# A nanobody against L-rhamnose mutarotase

The surface this nanobody covered on L-rhamnose mutarotase, an enzyme from Actinomycetes, was a largely hydrophobic pocket with strands for a floor and helices and loops around its rim. Every structure and binding effect described here was computed from modelled interfaces, and none was measured.

Target sequence: MGVRKIDESTEDEGVDVERVCFTMRLKPERVADYLAAHETVWPEMLDALRETGWSDYSLFVDREEALVVGFLETDDFEGAIAAMNEREVNARWQATMAGFFAEETAPDRTMKRLTEYFRLRGGAEGSAERCCDPSAEGACDRGSHVTRPDQAS

Starting nanobody: QVQLVESGGGLVQAGGSLRLSCAASGYTISSGIMGWFRQAPGKEREGVAAMLPSGGSTLYADSVKGRFTISRDKGKNTVYLQMDSLKPEDTATYYCAAMPFALPLLPLHHWGQGTQVTVSS

A model of the two together, with the target as the first chain:
């Protein structure tokens, strides 16, 4: 049962950061429009994201599955959402996006937050690259080389 | 399940007034951005008014500023659009929208079925 001694990773003591990974499905016929809208995100919108705690905010897409995977780090995810909901620029952005997606929005387009079930912490080689929780289907991969050769000293 | 039901549309003469209502269920209207949009035949749907969750901040399209007022009643879980000094150009189907997660850059909207407003000369 305790095959991994996760306890040795009490180690985030210097940083209290919430790591968030989520998925959302788009309508397949709208994927191209969605991606095009992100090519010209307004500078004021980017500033609002930085001011409300969306660190390393990254959106990934699987075009064939119309699946968006998002990742960020934040001190407080619910607080970051609430702060963005109070920004006028975000309301204007959402109104613009609504024009592109005026068709009925299905409830299954709701964001689903995933649970992190494994994280490789940084070692002497430096910090691990940030990645989505592998438990999401097809979210992140590259775990085939997980053996750490530097256990000897 | 979020449902939004608009009402209060109809035929009115130019210069008249109407009040639209949007009753929400499955969603608390103070939890996110609520908005009114409109769509005239052959045109894209456009934003008319929005209300931020904190209850004091509102946004209006320039074409309706000073004539339209968005408001809400938390007890009835209902959002309103008071439309005064109506013009024939305001003729459209009006839609209520909820953006419960205003997740940045993501299109998470719930729409009502719409209510028709027709303003005659």

Numbering is sequential along each chain and follows no antibody scheme. At the outset, the binder's CDR3 reached into the pocket, CDR1 and CDR2 lay against the target's rim from N85 to A91, and framework residues rested on target A95, A98 and A102. Each design was compared with the parent sequence, meaning the best one so far.

## 1. P100->N

P100->N in the binder produced tighter predicted binding than the starting sequence and was carried forward. Neither residue made a steady target contact, and binder L52 lost its packing on target E86, so the contacts did not explain the gain. Removing the proline may have let CDR3 settle more comfortably.

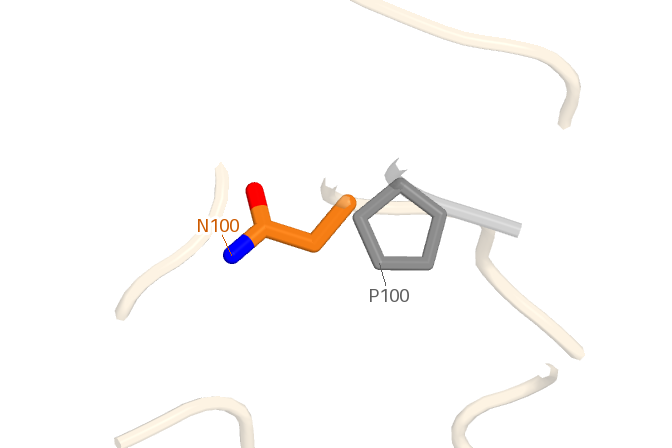
P100->N, with the old side chain gray and the new one orange; target residues, blue in the close-ups, are too distant to appear here. These views use one predicted model apiece and draw its polar contacts as dashes; the discussion ignores those that don't recur across predictions.

## 2. P53->Y/L59->Y/A102->I/L108->N

Once P53->Y/L59->Y/A102->I/L108->N was introduced, the modelled interaction weakened sharply. Binder P53 had packed against target N85 and E86, whereas tyrosine found no steady partner, and neighbouring S54 lost its backbone hydrogen bond to E86. Binder residue 59 shifted from target E88 to R92 and A95. A displaced CDR2 was a plausible cause, though no mutation was isolated.

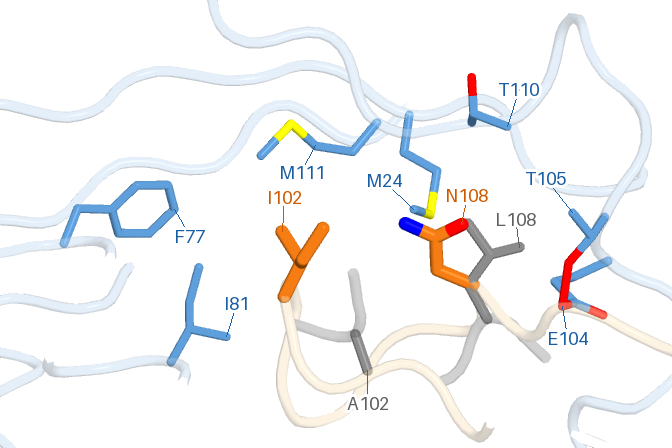
L108->N and A102->I, with target residues including M24, F77, I81 and M111.

## 3. F101->L

With F101->L, the complex was predicted to form about as readily as before, and the parent sequence was retained. Both side chains only grazed target I81, so in this pose the aromatic ring apparently contributed little.

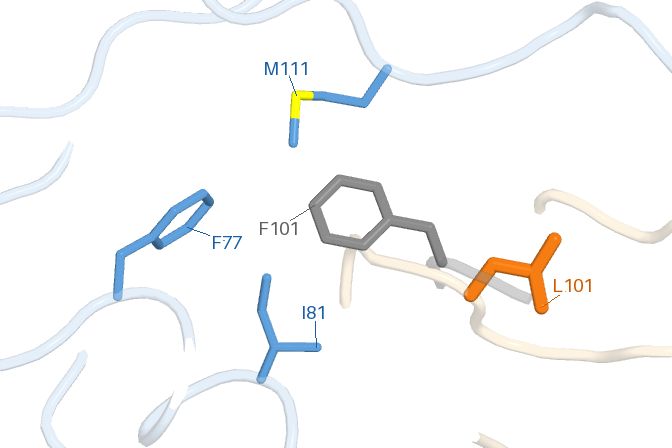
F101->L beside target F77, I81 and M111.

## 4. P53->Y/S57->N/P104->Y/P107->Y

P53->Y/S57->N/P104->Y/P107->Y produced far looser predicted binding than the parent sequence. The complex could not be modelled with confidence, leaving no new contacts to interpret. The replaced prolines had sat against target N85 and E86 on the rim, L49, W54 and M84 in the pocket, and M97. Tyrosines may have been too bulky, or left the loops too flexible.

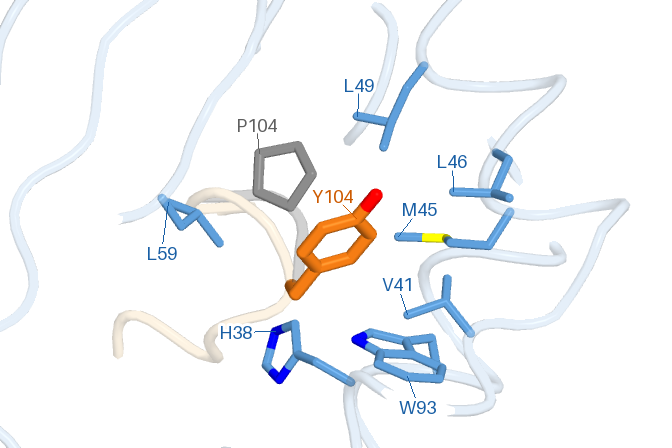
P104->Y among target residues including H38, M45, L49 and W93.

## 5. P53->A

Once P53->A was introduced, the predicted interaction weakened. Alanine still touched target N85 and added a backbone hydrogen bond to it, but gave up the packing on E86, while binder L106 lost target Y34. The proline ring probably offered a shape and stiffness that the new bond could not replace.

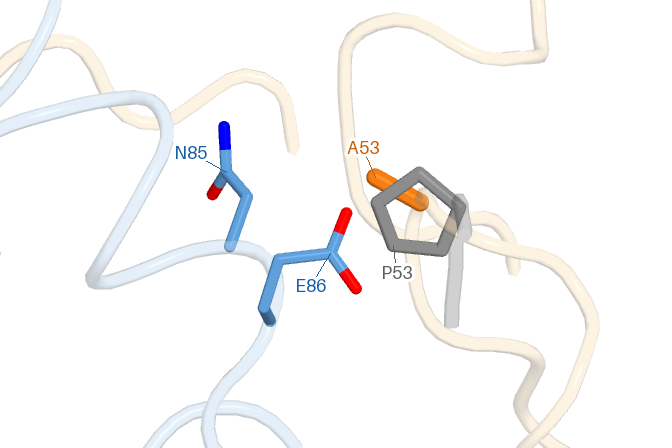
P53->A beside target N85 and E86.

## 6. L52->Q

After L52->Q, the complex was predicted to form less readily. Binder L52 had packed against target E88; glutamine lay against E86 and hydrogen-bonded to the backbone of E86 and R87. Those bonds may not have repaid the cost of stripping water from an amide.

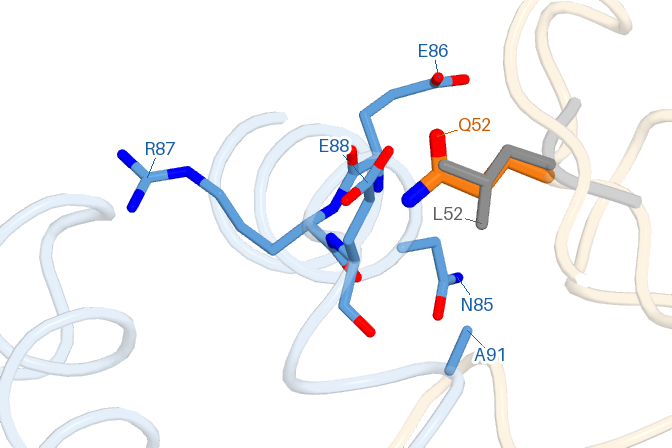
L52->Q beside the target stretch from N85 to E88, and A91.

## 7. S57->I/A102->G/L105->M/P107->N

S57->I/A102->G/L105->M/P107->N produced looser predicted binding than the parent sequence. At binder position 105, methionine kept target H38 and V41 and reached L59, but lost the leucine's contacts with M45, L49 and W93. Binder N107 stayed on target M97 and added F101, while positions 57 and 102 remained peripheral. Poorer pocket filling may have contributed, although the mutations could not be separated.

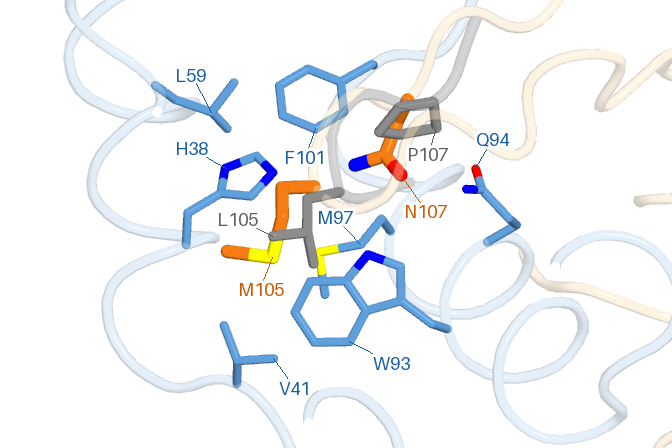
L105->M and P107->N, with target residues including H38, V41, L59, M97 and F101.

## 8. P53->E/S54->R/P104->M/L106->M

Once P53->E/S54->R/P104->M/L106->M was introduced, the modelled interaction weakened greatly. Binder R54 made a salt bridge to target E86 in place of the serine's hydrogen bonds, but E53 hardly reached the rim. CDR3 also shifted: M104 left target L49, W54 and M84 for the M24 and Y34 side of the pocket, and M106 lost target F22, M24 and L59. The salt bridge evidently could not offset the combined disruption.

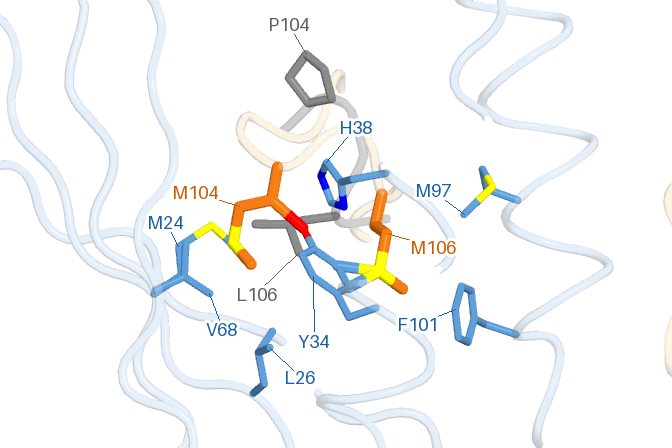
P104->M and L106->M, with the old binder laid onto the new pose, near target M24, L26, Y34, H38 and M97.

## 9. A102->N/L103->P/L108->K/H109->Y

With A102->N/L103->P/L108->K/H109->Y, the complex was predicted to form more readily, and this became the parent sequence. Binder P103 kept the leucine's contacts with target F22, F77 and M111, added W54 and I81, and took over the backbone hydrogen bond to Y57 from binder P104. Binder Y109 spread over target Q94, A98, F101 and A102, hydrogen-bonding to the backbone of Q94 and A98, where histidine had only rested on A98.

N102 and K108 made just glancing contacts. Elsewhere, binder F101 gained target L49, N100 bonded to target N85, and framework E44 reached target G99. CDR3 seemed to have reseated itself, with no single mutation earning the credit.

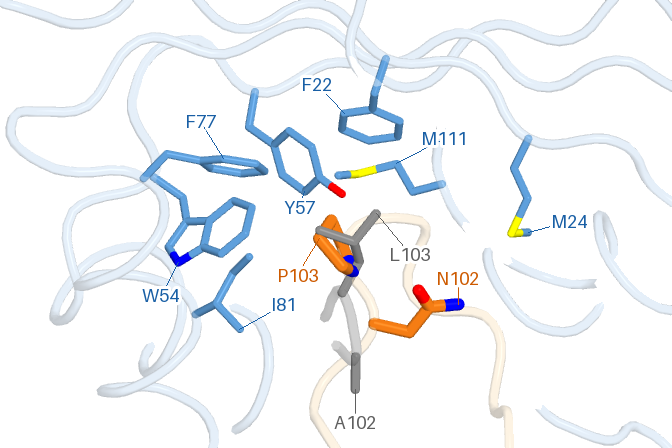
L103->P and A102->N, with target residues including F22, W54, Y57, F77 and I81.

## 10. S54->A/L59->Y/F101->I/K108->N

S54->A/L59->Y/F101->I/K108->N produced much looser predicted binding than the new parent sequence. Binder F101 had by now settled against target L49, W54, M84 and N90, with a backbone hydrogen bond to N85; isoleucine reached only N90 and Q94. Alanine at binder position 54 also removed the hydroxyl's bond to target E86. Either loss could have mattered, and the ring that was dispensable in design 3 may have become useful in this pose.

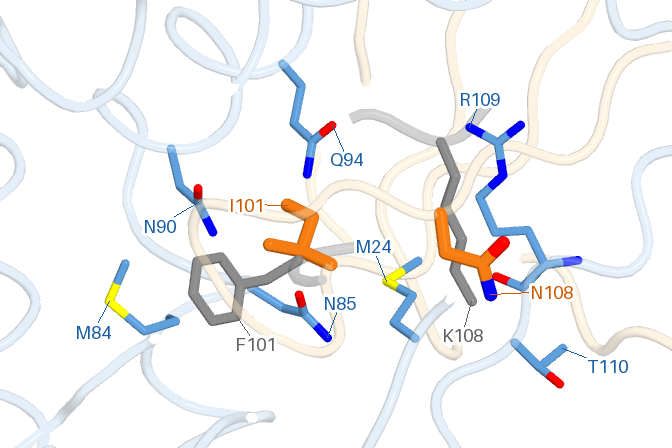
F101->I and K108->N, with target residues including M24, M84, N85, N90 and Q94.

## 11. I33->Y

Once I33->Y was introduced, the predicted interaction weakened markedly. In CDR1, isoleucine had packed against both target N85 and A91. Tyrosine kept only A91, and the hydrogen bond from binder N100 to N85 disappeared. The larger ring probably fitted this part of the rim poorly.

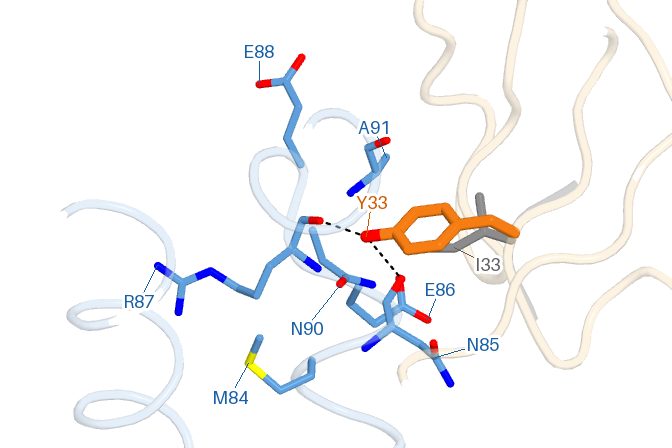
I33->Y beside target residues including N85, E86, N90 and A91.

## 12. S31->K/P103->T/L105->A/Y109->P

After S31->K/P103->T/L105->A/Y109->P, the complex was predicted to form far less readily. Binder T103 touched only target F22 and M24, and A105 kept H38 but lost L49, Y57 and L59. P109 lacked the tyrosine's hydrogen bonds and merely brushed target A98. Position 31 stayed marginal, so the combined loss of CDR3 packing was the likelier explanation.

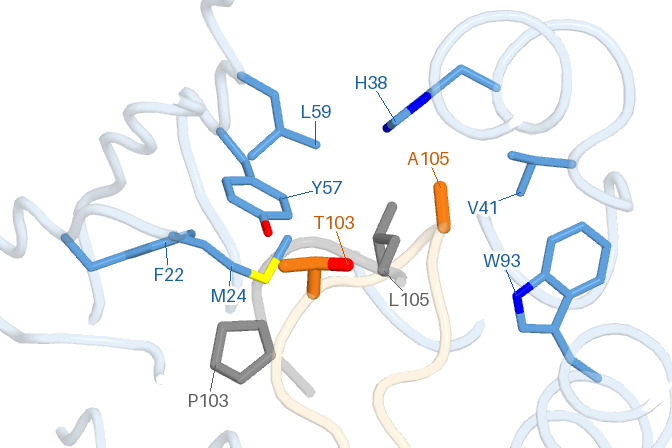
P103->T and L105->A, with target residues including F22, M24, H38, Y57 and L59.

## 13. L52->N

L52->N produced looser predicted binding than the parent sequence. Asparagine kept the leucine's contact with target E86 and added a hydrogen bond to it, but binder N100 lost its bond to target N85 and binder F101 lost target N90. Together with design 6, this suggested that leucine suited the position better than an amide, despite the polar surroundings.

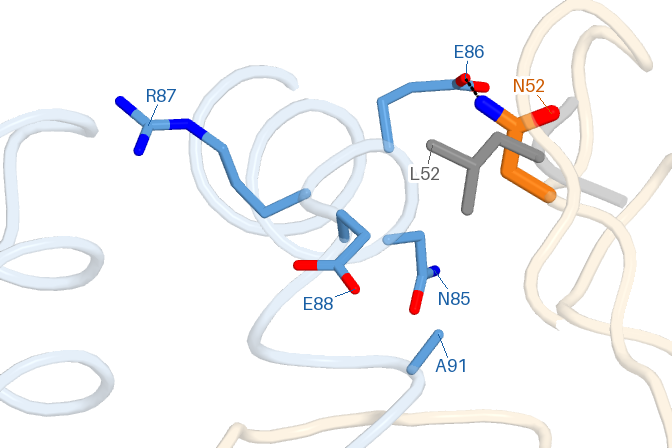
L52->N beside target N85, E86, R87, E88 and A91.

## 14. P53->N

Once P53->N was introduced, the modelled interaction weakened severely. Asparagine hydrogen-bonded to target E86 but gave up the packing on N85. Binder S54 lost its backbone bond to E86, and N100 its bond to N85. Every design that replaced this proline fared worse, consistent with its holding CDR2 in shape against the rim.

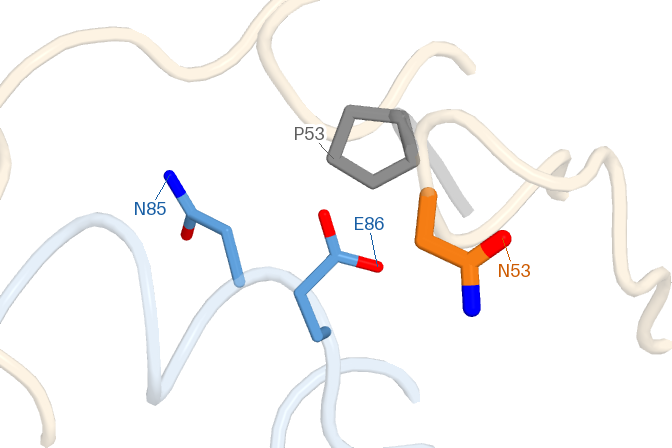
P53->N beside target N85 and E86.

## 15. P104->A

With P104->A, the complex was predicted to form more readily, and the mutation was kept. Alanine preserved the packing on target F22 and M24 and the backbone hydrogen bond to H38, and added one to Y34, plausibly because it has the backbone NH that proline lacks. Binder L105 also gained a backbone bond to H38, though it lost target L49. Tyrosine and methionine here had come with other mutations and an earlier parent sequence, so a preference for small size remained tentative.

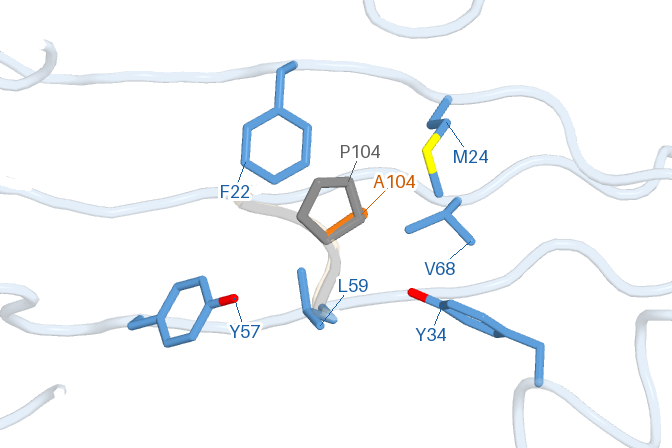
P104->A among target residues including F22, M24, Y34 and Y57.

## What this target wants from a binder

Design 15 was the best overall, with far stronger predicted binding than the start and a confidently modelled interface. It carried P100->N/A102->N/L103->P/P104->A/L108->K/H109->Y.

Final nanobody: QVQLVESGGGLVQAGGSLRLSCAASGYTISSGIMGWFRQAPGKEREGVAAMLPSGGSTLYADSVKGRFTISRDKGKNTVYLQMDSLKPEDTATYYCAAMNFNPALLPKYHWGQGTQVTVSS

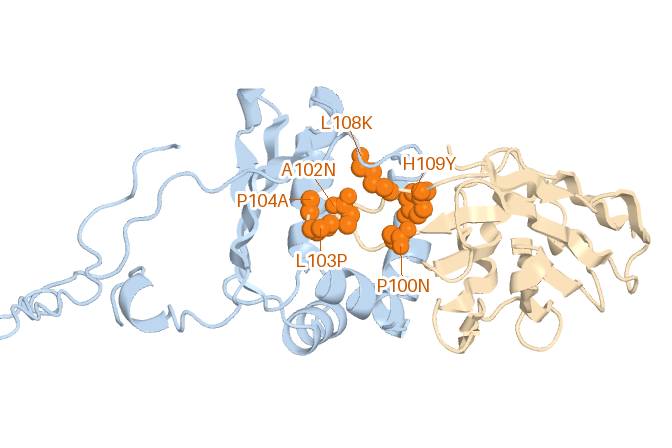
The final complex, with the target pale blue, the binder pale orange and the side chains that differ from the start as orange spheres.

In the pocket, the predictions favored a hydrophobic CDR3 with backbone groups free to hydrogen-bond. Binder F101 lay against target L49, W54 and M84, and P103 against F22, F77, I81 and M111. A104, L105 and L106 covered the side formed by target M24, Y34, H38 and L59. At the edge, binder Y109 bonded to the target backbone, and K108 ended in a salt bridge with target E104. Of these CDR3 choices, only alanine at 104 was shown to help on its own.

Along the target's rim from N85 to A91, the predictions favored compact nonpolar residues at binder I33, L52 and P53, with small polar partners beside them: S54 for target E86 and N100 for target N85. They argued against a bulky ring at 33, amides at 52, replacing P53, and trimming several CDR3 anchors together. Extra hydrogen bonds or salt bridges at the rim did not pay when they came at the expense of the existing fit.